User: What surface does this minibinder cover? Its target is a TetR-like C-terminal domain-containing protein from Lysinibacillus xylanilyticus.

Target: MPVIIQILQVFYEEADFLRLILGPNGDPYFYEKMRQFFVRYFNAYLGNRTDKSKWRFPFELTLAYNSNAILGVITYWLQHDTQQSPEEIATMLIETILKGPFEASGLRSIFEKDSE

Starting binder: NPYGDSPAGLPLEFESIVAEAYRRGLPWVRAALARARRDGDDTATIERLLVKAERLDAEERARQ

Modelled complex:
Amino acid sequence: MPVIIQILQVFYEEADFLRLILGPNGDPYFYEKMRQFFVRYFNAYLGNRTDKSKWRFPFELTLAYNSNAILGVITYWLQHDTQQSPEEIATMLIETILKGPFEASGLRSIFEKDSE
Amino acid sequence: NPYGDSPAGLPLEFESIVAEAYRRGLPWVRAALARARRDGDDTATIERLLVKAERLDAEERARQ
């Protein structure tokens, strides 16, 4: 089972608690600890598989983008009764990271010219 | 491949973060319970969380 799905399973299983501590009346300390965890997650995964000097943009900006996007999705999911399964959330996150949100969502045509 | 395995320590690190949240979360759960009682909201879920948080807090103190 992919690590991201294992992590989302824990969010799903502990949703009642994590909704409180990561929510609007929650503890910013734990929100930041979770964000830093995802920074380390992407750094460990990507840092061993790529040459940082060849990145088009600063590597740390990519880590910041991905970690905040993941937490934004997870916190929305928690606040909306975890309506999707952990597997559905994982699929959405992975495809959005790989393709960008417009391609992953099927909304690319909104931004394309009429050359179709 | 973003679906591939990550270093073995990451799942353990995540579990440790969640465990720390429970150990430190007791006052936060109590505040949530007090707020739900004042507002007349359902308290059953928060009461279950309080039992779990109190147990984990007691277990942590026993290790010290």

Expert: It covers a mostly helical face, where the target's I7, V10, F11, F17, I21, F30, M34 and F37 form a hydrophobic patch bordered by charged residues and the N25–D27 loop. The binder's first helix lies across it, and the second reaches its edge. All structures and outcomes here are computed, with each change judged from a predicted interface rather than measured.

User: The binder's G25, in the first helix, only grazes target I21. What does G25R do?

Expert: It ranks lower. Arginine meets target F17 and I21 and forms a salt bridge with D27, but binder Y22 stops packing against target E14. The long side chain probably disturbs its neighbours.

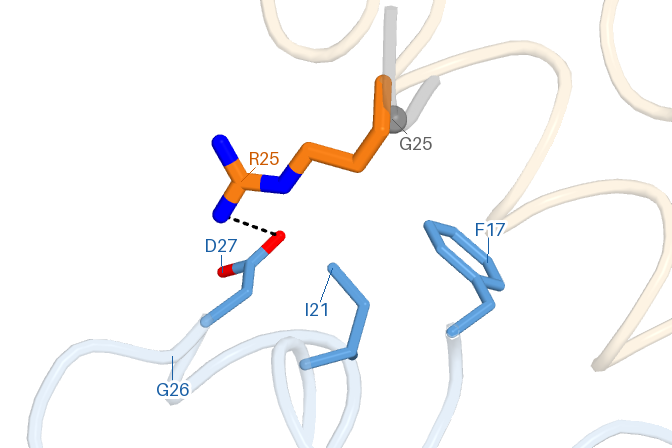
G25R beside target F17, I21 and D27, with the old side chain gray, the new one orange and target residues blue. Only one of the repeated predictions is pictured each time, with dashes for its possible hydrogen bonds; the text follows the consensus of the predictions, so the two can differ.

User: In the second helix, binder L49 rests against target D16 and F17. How does L49Y fare?

Expert: It ranks far below the starting design. No reliable pose emerges, so the contacts cannot explain why. Tyrosine may fit poorly in leucine's space.

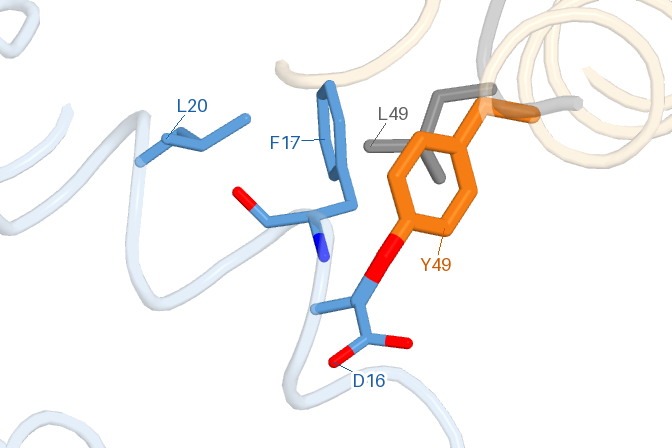
L49Y with target D16, F17 and L20.

User: Binder F14, in the first helix, sits among target I7, V10, F11, M34 and F37. What about F14K?

Expert: The modelled interaction gets much weaker. Lysine keeps only I7 and V10, and binder L10 and P11 also lose some packing. A slim, charged chain is presumably a poor filler for this hydrophobic pocket.

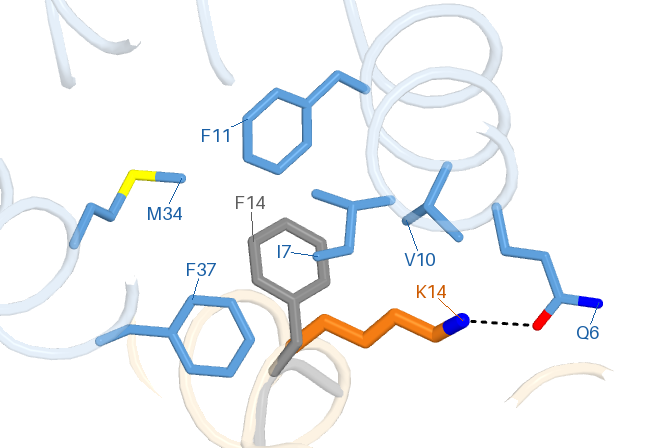
F14K among target I7, V10, F11, M34 and F37.

User: At the binder's tip, N1 brushes target Y45. And N1P?

Expert: It is predicted to be harmless, with no real gain. Proline makes no lasting target contact, though binder L10 picks up target V3. This terminal position seems to contribute little.

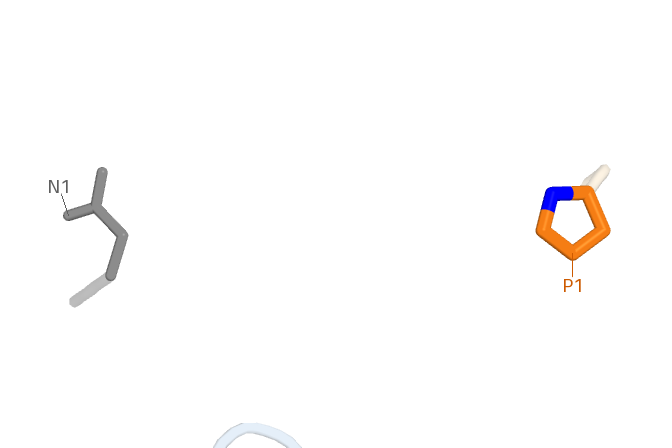
N1P, with the old binder laid onto the new pose and no target residue close enough to draw.

User: Binder Y22, in the first helix, hydrogen-bonds to target E14 and packs against E14 and F17. What follows from Y22R?

Expert: The design ranks much lower. Arginine forms a salt bridge with E14, but the packing disappears and the binder shifts, moving its L10 from target F37 and Y41 to Q6, I7 and V10. Charge pairing apparently cannot replace a ring that offers both packing and a hydrogen bond.

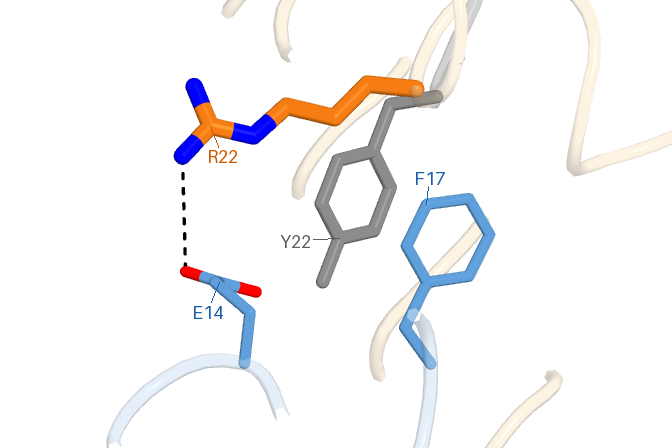
Y22R beside target E14 and F17.

User: Later in that helix, binder R35 leans on target N25. Does R35K matter?

Expert: The ranking is about the same. Lysine has no stable target contact, suggesting that the contact with N25 is dispensable.

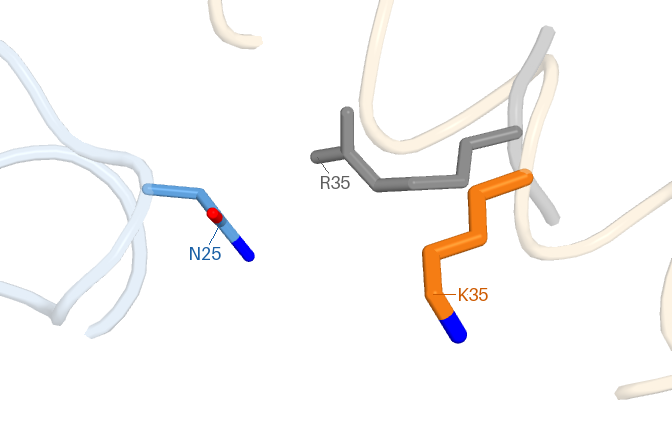
R35K near target N25.

User: In the binder's opening loop, G4 skims target Y45. What happens with G4Y?

Expert: The modelled interaction is essentially unchanged. Tyrosine only grazes target P2, so its ring probably finds nowhere to settle.

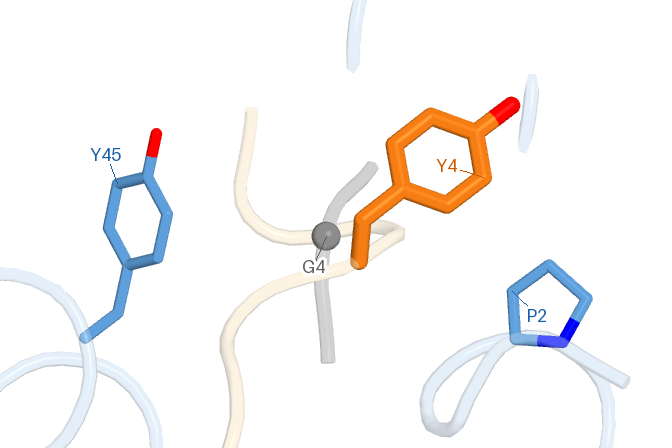
G4Y near target P2 and Y45.

User: The next step is F14W, replacing the binder ring that contacts target I7, V10, F11, M34 and F37.

Expert: It is predicted to be harmful, though less so than lysine. Tryptophan keeps those partners and adds target F38, but binder P11 leaves target V3. The larger ring may suit the pocket's chemistry while nudging the helix away.

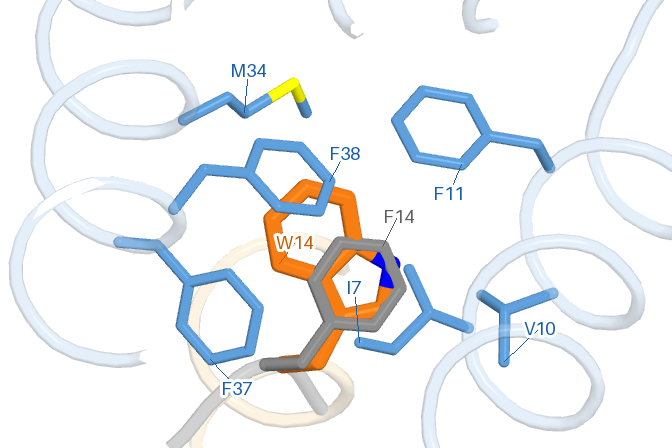
F14W among target I7, V10, F11, M34, F37 and F38.

User: What about L49K, where the binder's leucine touches target D16 and F17?

Expert: The modelled interaction weakens sharply. Lysine stays against D16 without forming a salt bridge, and loses F17. Together with the tyrosine result, this suggests a need for a hydrophobic side chain of leucine's size.

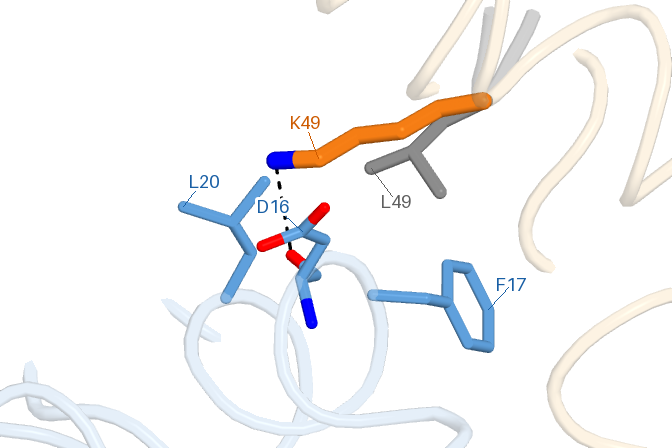
L49K beside target D16, F17 and L20.

User: And F14H, in the binder position enclosed by target I7, V10, F11, M34 and F37?

Expert: It ranks far lower. Histidine retains I7, V10 and F37 but misses F11 and M34, as lysine does. Its ring is probably too small and polar for the pocket.

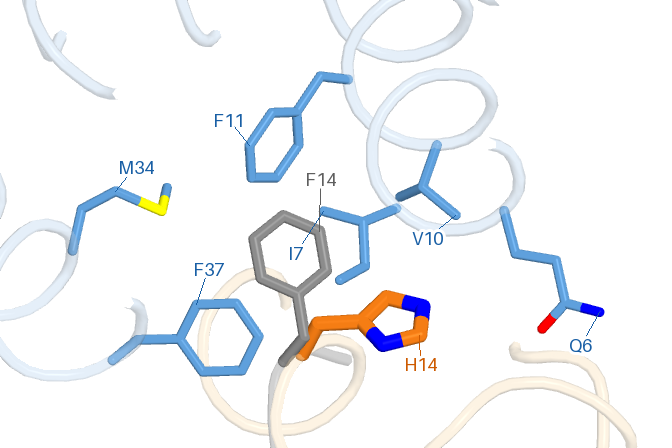
F14H among target I7, V10, F11, M34 and F37.

User: Binder T45, in the second helix, lies against target D16. How does T45F do?

Expert: The prediction is that it is very harmful. Phenylalanine still touches D16, but the pose moves, and binder L10 leaves target F37 and Y41 for Q6. Extra bulk here may lever the binder out of position.

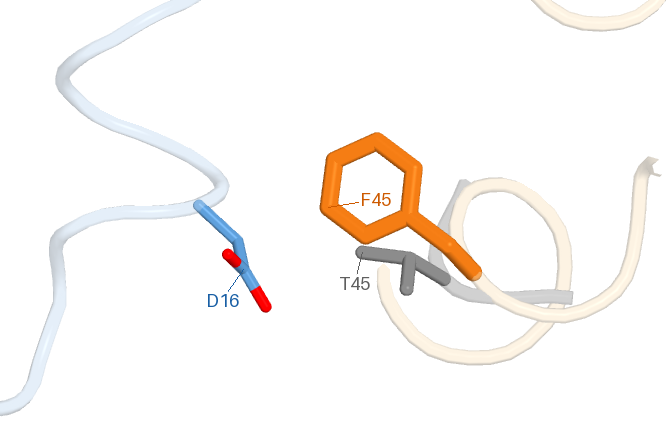
T45F beside target D16.

User: In the first helix, binder A21 nestles against target F17 and F30. What does A21R do?

Expert: The modelled interaction gets weaker. Arginine keeps both rings and gains a salt bridge with target E14, but binder E20 loses target F30 and its salt bridge with K33. Alanine's small size likely allows a closer fit.

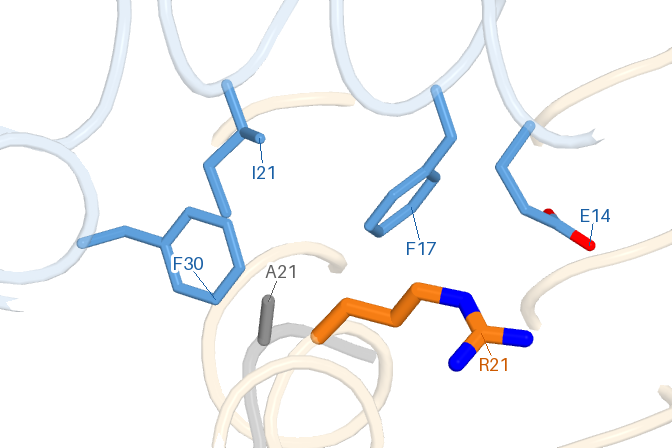
A21R with target E14, F17, I21 and F30.

User: Next door, binder E20 hydrogen-bonds to target Y29, touches F30 and pairs with K33. What about E20M?

Expert: It ranks about level, so the starting sequence remains the best design so far. Methionine packs against Y29 and K33, perhaps compensating for the lost polar bonds. The hydrogen bond between binder D5's backbone and target R49 also disappears, but it does so in both neutral and harmful steps, so it explains little.

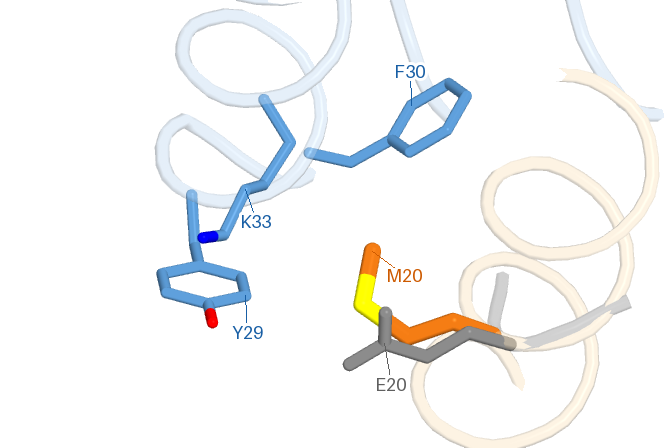
E20M beside target Y29, F30 and K33.

User: Binder W28, in the first helix, contacts target I21, N25 and G26. How does W28F fare?

Expert: It ranks higher, and W28F is carried forward in the best design so far. Phenylalanine keeps I21 and G26 and exchanges N25 for D27. The smaller ring may sit more comfortably against the target's loop.

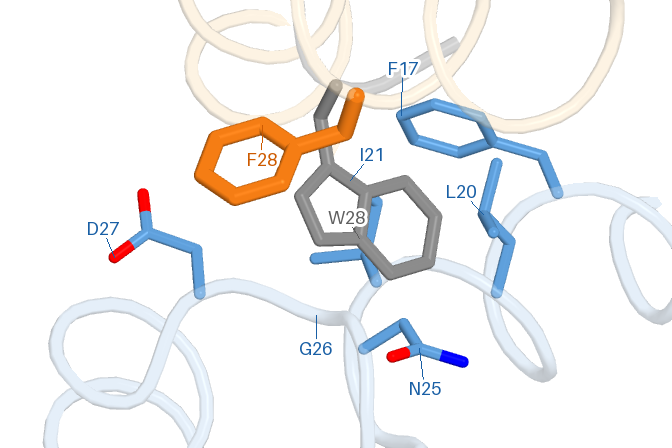
W28F with target I21, N25, G26 and D27.

User: With F28 in place, what does G25R do to the binder position that grazes target I21?

Expert: It ranks below the best design so far. Arginine now touches target F17 and pairs with E14, while binder K52 loses its own salt bridge to E14. Binder R35 gains hydrogen bonds to the target's loop, but binder R24 leaves target Y29 and binder T45 leaves target D16. In both backgrounds, arginine seems to disrupt more than it adds.

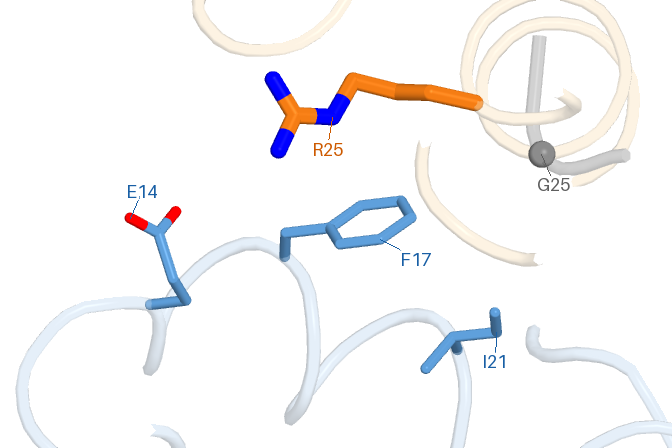
G25R beside target E14, F17 and I21.

User: What about T45E, replacing the binder threonine that rests on target D16?

Expert: This change is predicted to be harmful. Glutamate forms a salt bridge with target R19 but puts its negative charge close to D16, and binder P7 loses target A44. Repulsion may contribute, and the phenylalanine result suggests that size matters too.

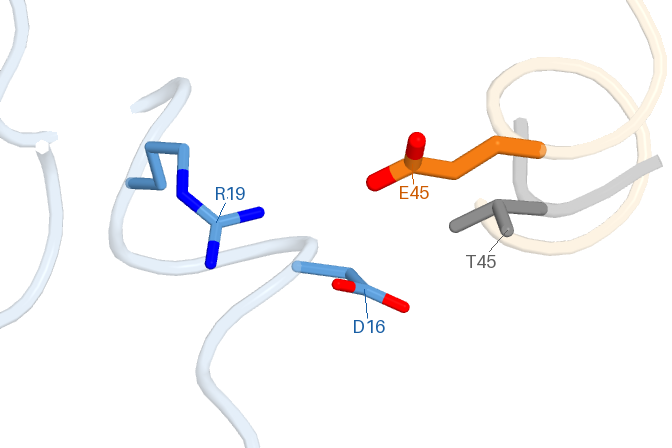
T45E with target D16 and R19.

User: Binder V29, in the first helix, now packs against target F17 and L20. What does V29T do?

Expert: The modelled interaction gets stronger, and the change is kept. Threonine has valine's shape with a hydroxyl replacing a methyl, and it only brushes F17 and L20. The contacts do not explain the gain.

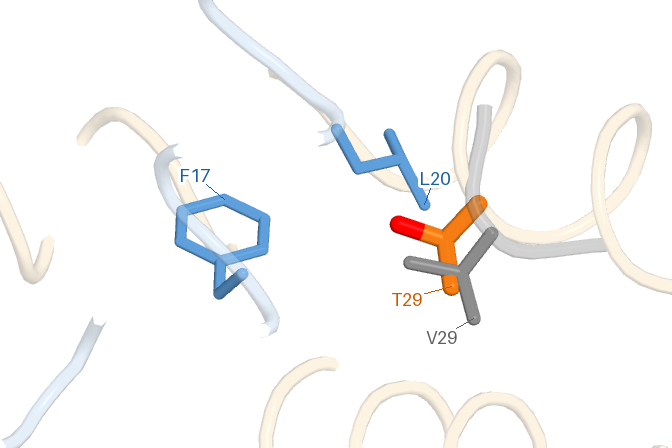
V29T beside target F17 and L20.

User: Which design is best overall?

Expert: The one carrying W28F and V29T. It ranks far above the start and has a confidently predicted interface.

Final binder: NPYGDSPAGLPLEFESIVAEAYRRGLPFTRAALARARRDGDDTATIERLLVKAERLDAEERARQ

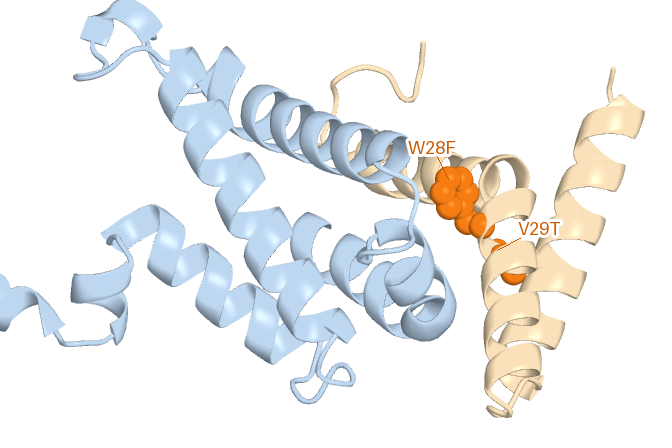
The whole final complex, with the target pale blue, the binder pale orange and side chains that differ from the start as orange spheres.

User: What does this target want from a binder?

Expert: The predictions favor hydrophobic packing with closely matched sizes. On the binder, that means phenylalanine at 14 for the pocket around target F11 and M34, tyrosine at 22 against target E14 and F17, and leucine at 49 against target F17. Binder L10 and I17 add packing on target F37, though neither is varied here.

They also favor phenylalanine over tryptophan at binder position 28, threonine over valine at 29, and small residues at 21, 25 and 45. Binder positions 1, 4, 20 and 35 tolerate the changes tried.

They disfavor charged or polar side chains at 14, bulkier ones at 14, 45 and 49, and long charged ones crowded around target F17. Every new salt bridge made by a substituted residue here comes with a weaker modelled interaction, so preserving the fit looks more useful than adding a charge pair.